Nanobody designs against a Spirochaetaceae arsenate reductase

The target was a glutaredoxin-family arsenate reductase from Spirochaetaceae, possibly a single domain of it: MIPQIIGTKKSAAFRRCLRFCKERGITVQERDLYAQPLQPGELDTIAAGCGGMEALIDTDSKSYRQRGFAWMDYDPREELLEDPGLLRQPLVRCDRGVCLDPGEAELKKLLL

The starting nanobody, numbered sequentially along its chain: QVQLQESGGGLVQAGGSLRLSCAAAGRSISEFDLGWFRQAPGKEREFVGTMLAKNGKTYYADSVKGRFIISRDNAKNTVYLQMNSLKPEDTAVYYCAARDTRLPPGERKIYWGQGTQVTVSS

All structures and binding effects described here were computed, not measured.

The first design made R108E in CDR3, where the arginine only grazed target D73. Predicted binding was flat. The glutamate found no lasting contact, so the charge here seemed to matter little, and the parent was kept.

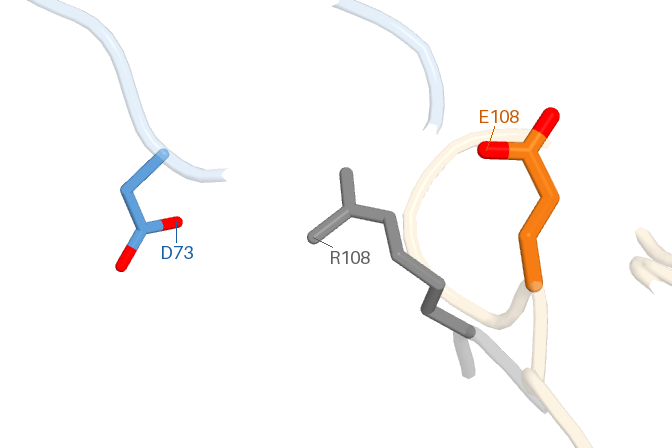
R108E beside target D73, with the old side chain in gray, the new one in orange and the target in blue. Here and below, any dashes link polar atoms that lie close in one sampled model; the text follows the consensus of the predictions, so the two can differ.

The next design combined N55D in CDR2 with P105D and E107P in CDR3, replacing residues that had no steady contact with the target. The modelled grip tightened, and this became the parent. The new residues made no steady contacts either, so the interface did not explain the gain, and no single substitution could be credited.

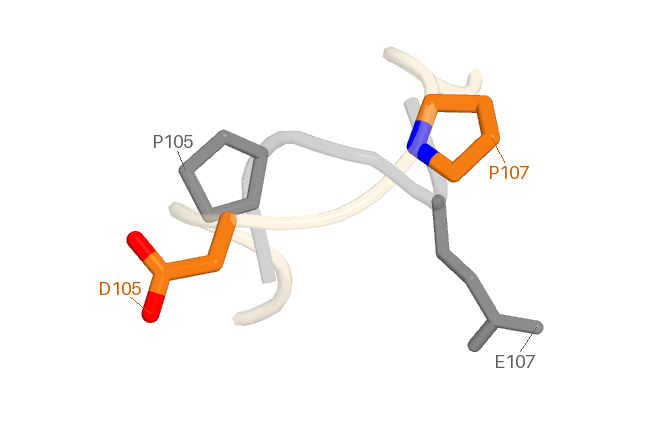
E107P and P105D, with no target residue near enough to draw.

K54Y and Y59D in CDR2 were then tried with R99K in CDR3. Binder K54 had brushed target D60, Y59 had packed against target R65, and R99 against target A70 and W71. The variant's predicted grip was no tighter or looser, and the parent stayed. D59 formed a salt bridge with target R65, and K99 hydrogen-bonded to the target's A70 backbone while still lying against W71. Binder F47 lost target R67 and W71, however, and binder L52 lost target R65, so gains and losses may have cancelled.

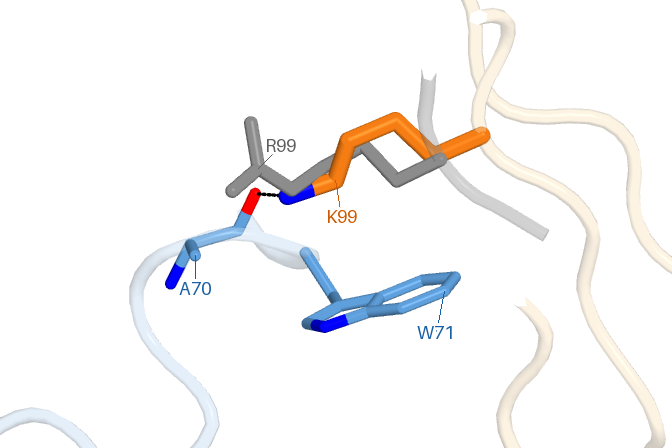
R99K with target A70 and W71.

G35P replaced a CDR1 glycine that lightly touched target W71. The prediction was a far worse binder, with no reliable placement on the target, and it was dropped. Proline removes a backbone hydrogen-bond donor and restricts the chain, which may have distorted the strand beside W71.

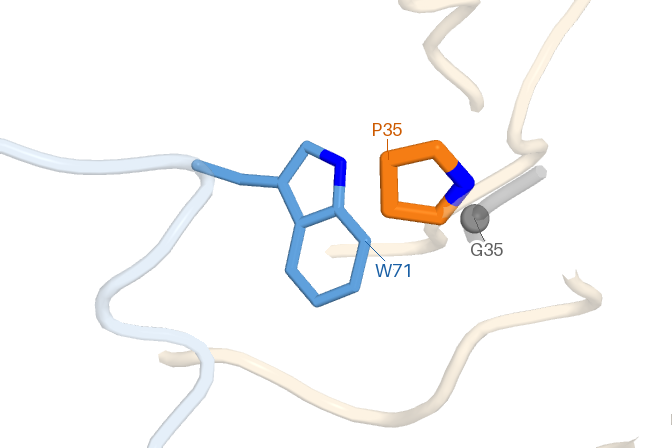
G35P with target W71.

K57I changed a CDR2 lysine with no steady target contact. Computed binding went up, and the substitution was carried forward. I57 also stayed clear of the target, but binder D105 now hydrogen-bonded to target Y64 and packed against Y64 and A70, while binder R99 left A70. The benefit was probably indirect, perhaps from removing a positive charge on a binder facing a basic patch.

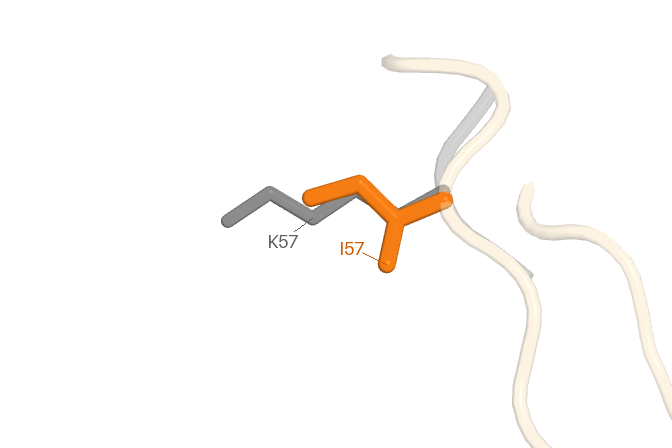
K57I, with no target residue within drawing range.

A98S altered a CDR3 alanine at the fringe of target W71. The predicted grip was left as it was, and the parent stood. Serine made the same glancing contact, its hydroxyl apparently adding nothing.

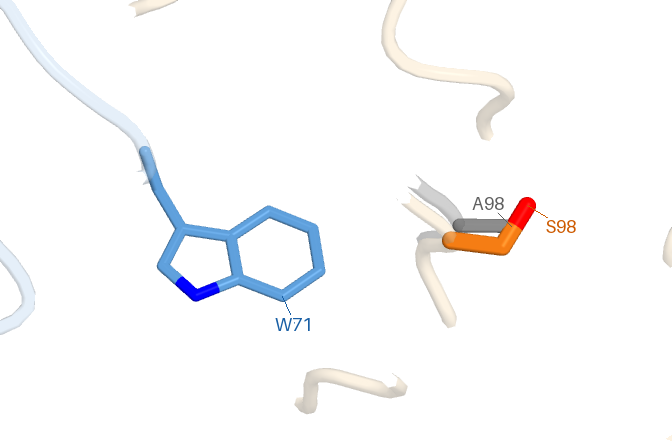
A98S with target W71.

D105N took the charge off an aspartate that hydrogen-bonded to target Y64, packed against Y64 and A70, and formed a salt bridge with target R65. The modelled grip was looser than the parent's, and the design was set aside. Asparagine kept the hydrogen bond and the A70 contact but lost the salt bridge and the packing on Y64. Since the two side chains have nearly the same shape, the negative charge was probably what counted.

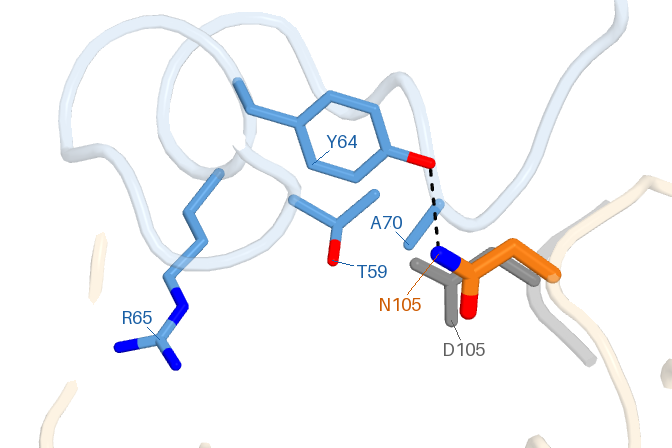
D105N with target T59, Y64, R65 and A70.

R99L replaced an arginine that lay against target W71, close to the like charge of target R65. No change in binding was predicted, and it was not adopted. Leucine packed against target A70 and W71, and binder R108 gained a salt bridge with target D73, but binder D105 let go of target Y64. The exchange seemed even, and position 99 evidently did not need a positive charge.

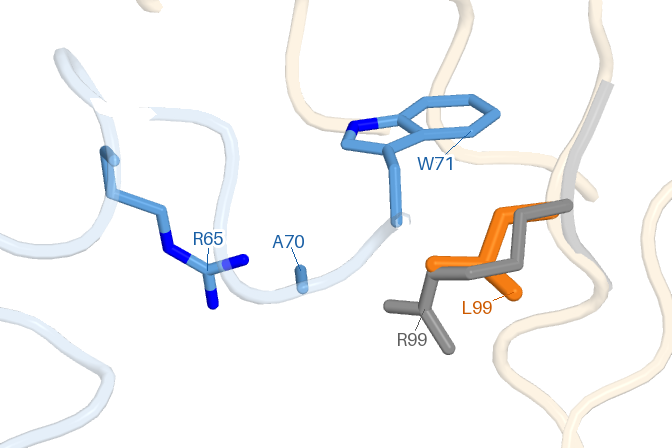
R99L with target R65, A70 and W71.

D105R, G106S and P107D rewrote a stretch of CDR3. In the parent, D105 engaged target Y64, R65 and A70, G106 shared a backbone-to-backbone hydrogen bond with target A70, and P107 rested on target M72 and D73. Predicted binding went down, and the parent was retained. R105 merely skimmed target Y64, F69 and Y74, while S106 and D107 held no steady contact. The loop had apparently lost its seat, though the cost could not be divided among the substitutions.

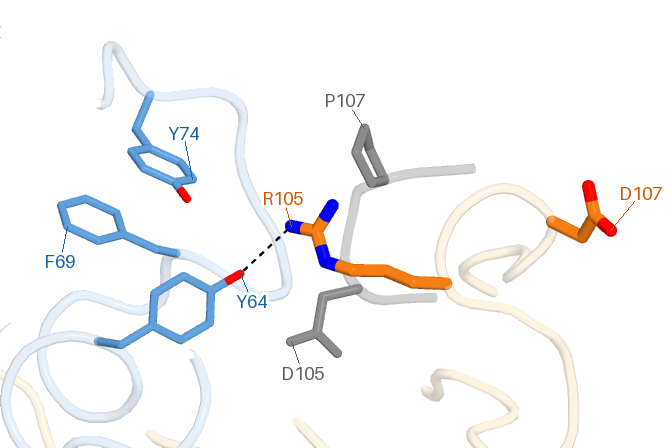
D105R and P107D with target Y64, F69 and Y74, the old binder laid onto the new pose.

L52F, Y59R and R99Y came together. Binder L52 had packed against target R65, Y59 against target K62 and R65, and R99 against target W71. The computed grip loosened greatly, no dependable pose emerged, and the design was discarded. An arginine facing K62 and R65 could have been repelled, and the new rings could have crowded the interface, but neither idea could be confirmed.

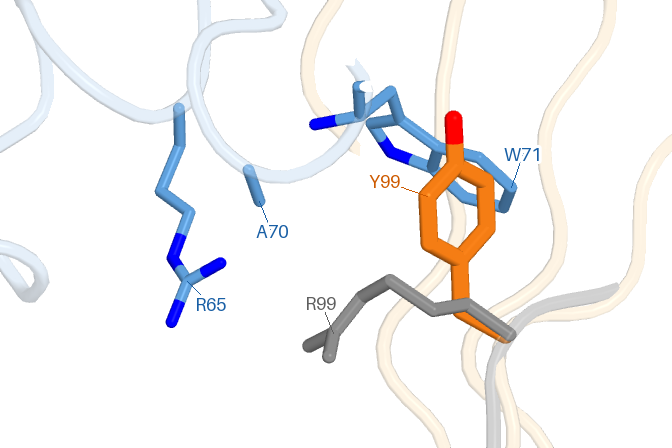
R99Y with target R65, A70 and W71, the variant laid onto the earlier design's pose.

R99Y was then made alone, again replacing the arginine beside target W71 and R65. Its predicted grip was looser than the parent's, though less severely than in the combination, and it was not kept. Tyrosine still packed against W71, but binder D105 lost target Y64 and A70. As leucine had been tolerated here, the rigid ring was a likelier problem than the missing charge.

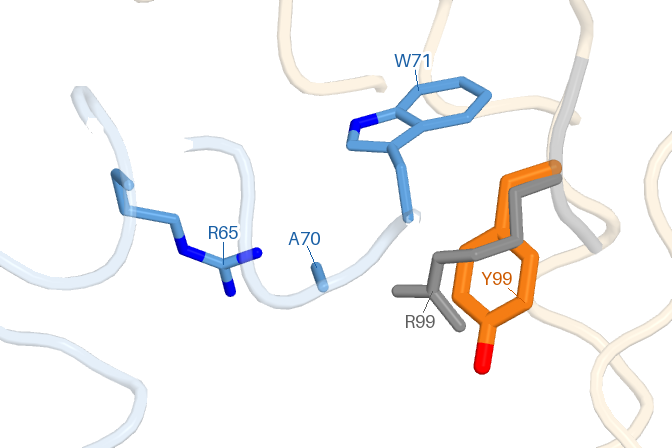
R99Y alone, with target R65, A70 and W71.

A97L enlarged a CDR3 alanine that packed against target W71. The model gave a worse binder, so the alanine stayed. Leucine still met W71 and binder F37 gained target M72, but binder D105 again came away from target Y64 and A70. The extra bulk may have shifted the tryptophan against the nanobody and unseated the loop.

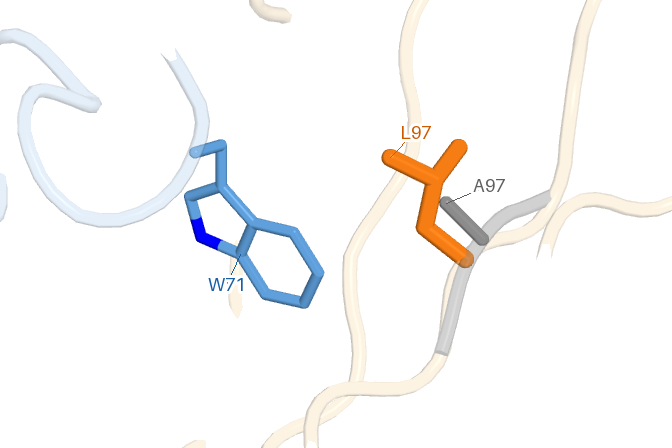
A97L with target W71.

L34M changed a CDR1 leucine in marginal contact with target W71. Binding was predicted to fall, and the parent remained. Methionine was just as peripheral, and binder R99 picked up target A70 while binder D105 lost target Y64 and A70. Position 34 usually points into the nanobody core, so altered packing beneath the loops was a plausible cause.

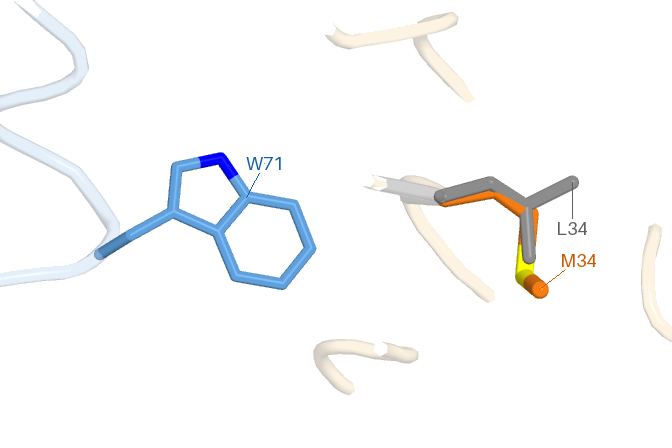
L34M with target W71.

T101P replaced a CDR3 threonine that had no steady hold on the target. The predicted grip tightened, making this the new parent. The proline made no steady contact either. It may have stiffened CDR3 in a shape suited to binding, although the contacts themselves offered no explanation.

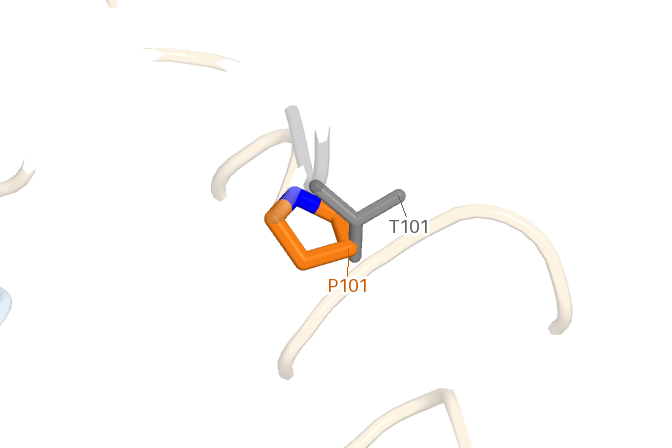
T101P, with no target residue close enough to show.

Y59W, D105N and P107V were combined next. Binder Y59 had lain against target K62 and R65, D105 against target Y64 and A70, and P107 against target M72 and D73. The modelled grip was far looser, with no credible pose, and the design was abandoned. D105N had already been unfavorable alone, and disturbing the other anchors at once probably compounded it.

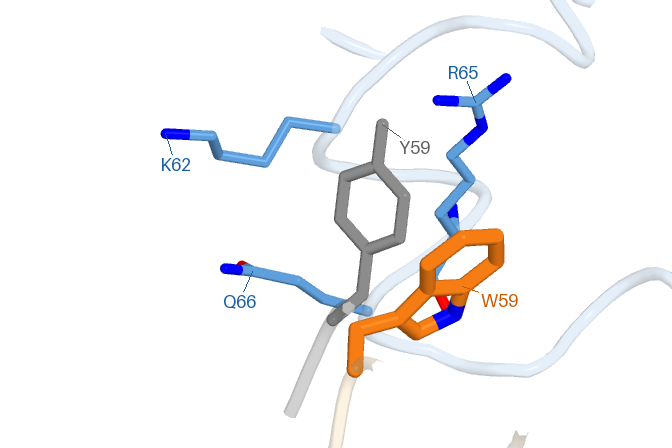
Y59W with target K62, R65 and Q66.

I57K, D105R and P107R made the binder more positive. I57 had no steady target contact, whereas D105 held target Y64 and A70, and P107 covered target M72 and D73. This was predicted to be a far worse binder and was not taken further. R105 formed a salt bridge with target D73, hydrogen-bonded to the target backbone at F69 and M72, and packed against target Y74. Yet K57 and R107 found no stable partner, and binder G106 lost its backbone bond to target A70. The new contacts apparently could not offset a displaced loop and added positive charge near a basic surface.

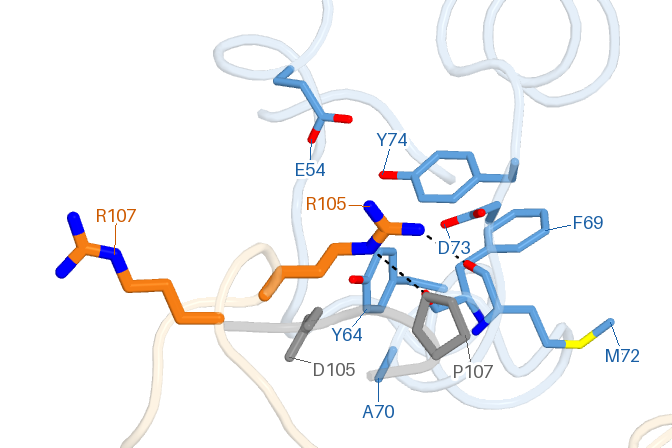
D105R and P107R with target E54, Y64, F69, A70, M72, D73 and Y74.

P107I replaced only the proline lying on target M72 and D73. Computed binding was down, and the proline was kept. Isoleucine made no steady contact, and although binder R108 gained a hydrogen bond to the target's M72 backbone, binder G106 lost its bond to target A70. This suggested that proline shaped the backbone in a way that hydrophobic bulk could not.

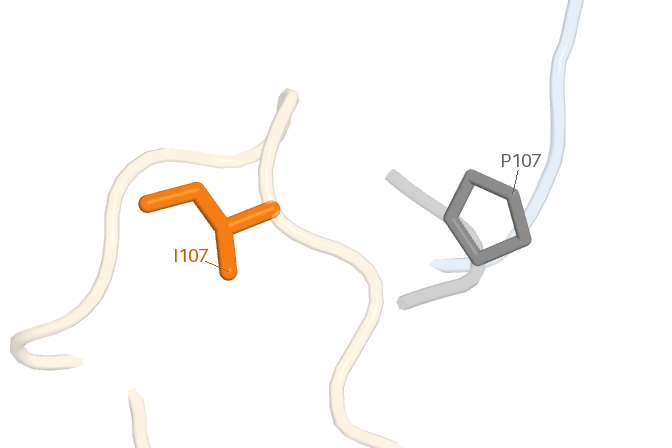
P107I, with the old binder laid onto the new pose and no target residue near enough to draw.

The best design overall was the T101P parent, which carried N55D, K57I, T101P, P105D and E107P. It had a confidently modelled interface and was predicted to bind far better than the starting nanobody: QVQLQESGGGLVQAGGSLRLSCAAAGRSISEFDLGWFRQAPGKEREFVGTMLAKDGITYYADSVKGRFIISRDNAKNTVYLQMNSLKPEDTAVYYCAARDPRLPDGPRKIYWGQGTQVTVSS

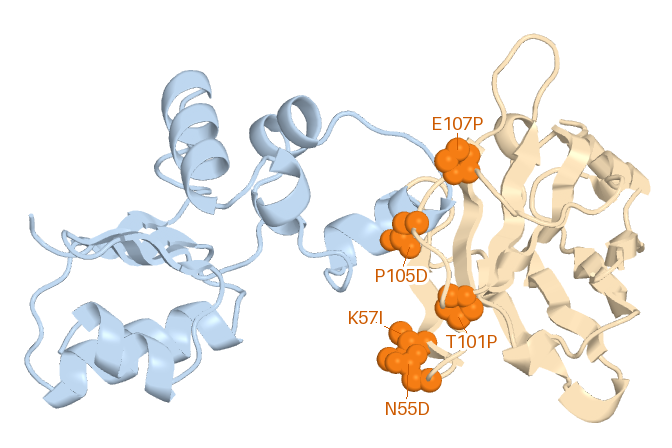
The whole final complex, with the target in pale blue, the binder in pale orange and side chains that differ from the start as orange spheres.

The predictions favored a binder that enclosed target W71 with F37, F47, A97, R99 and I110. Position 97 did best small, and position 99 accepted arginine or leucine, and lysine in a combination, but not tyrosine. Along the target's helix, binder L52 and Y59 packed against R65, Y59 also met K62, and binder D62 hydrogen-bonded to Q66. In CDR3, the models favored aspartate at 105 against target Y64, glycine at 106 with its backbone bond to target A70, and proline at 107 over target M72 and D73. Binder R108 ended in a salt bridge with D73, though its charge had mattered little when tested early on. Away from the contacts, I57 and P101 were preferred. The predictions disfavored proline at 35, methionine at 34, added bulk at 97, loss of the acid at 105 or the proline at 107, and combinations that added positive charge at 59, 105 or 107.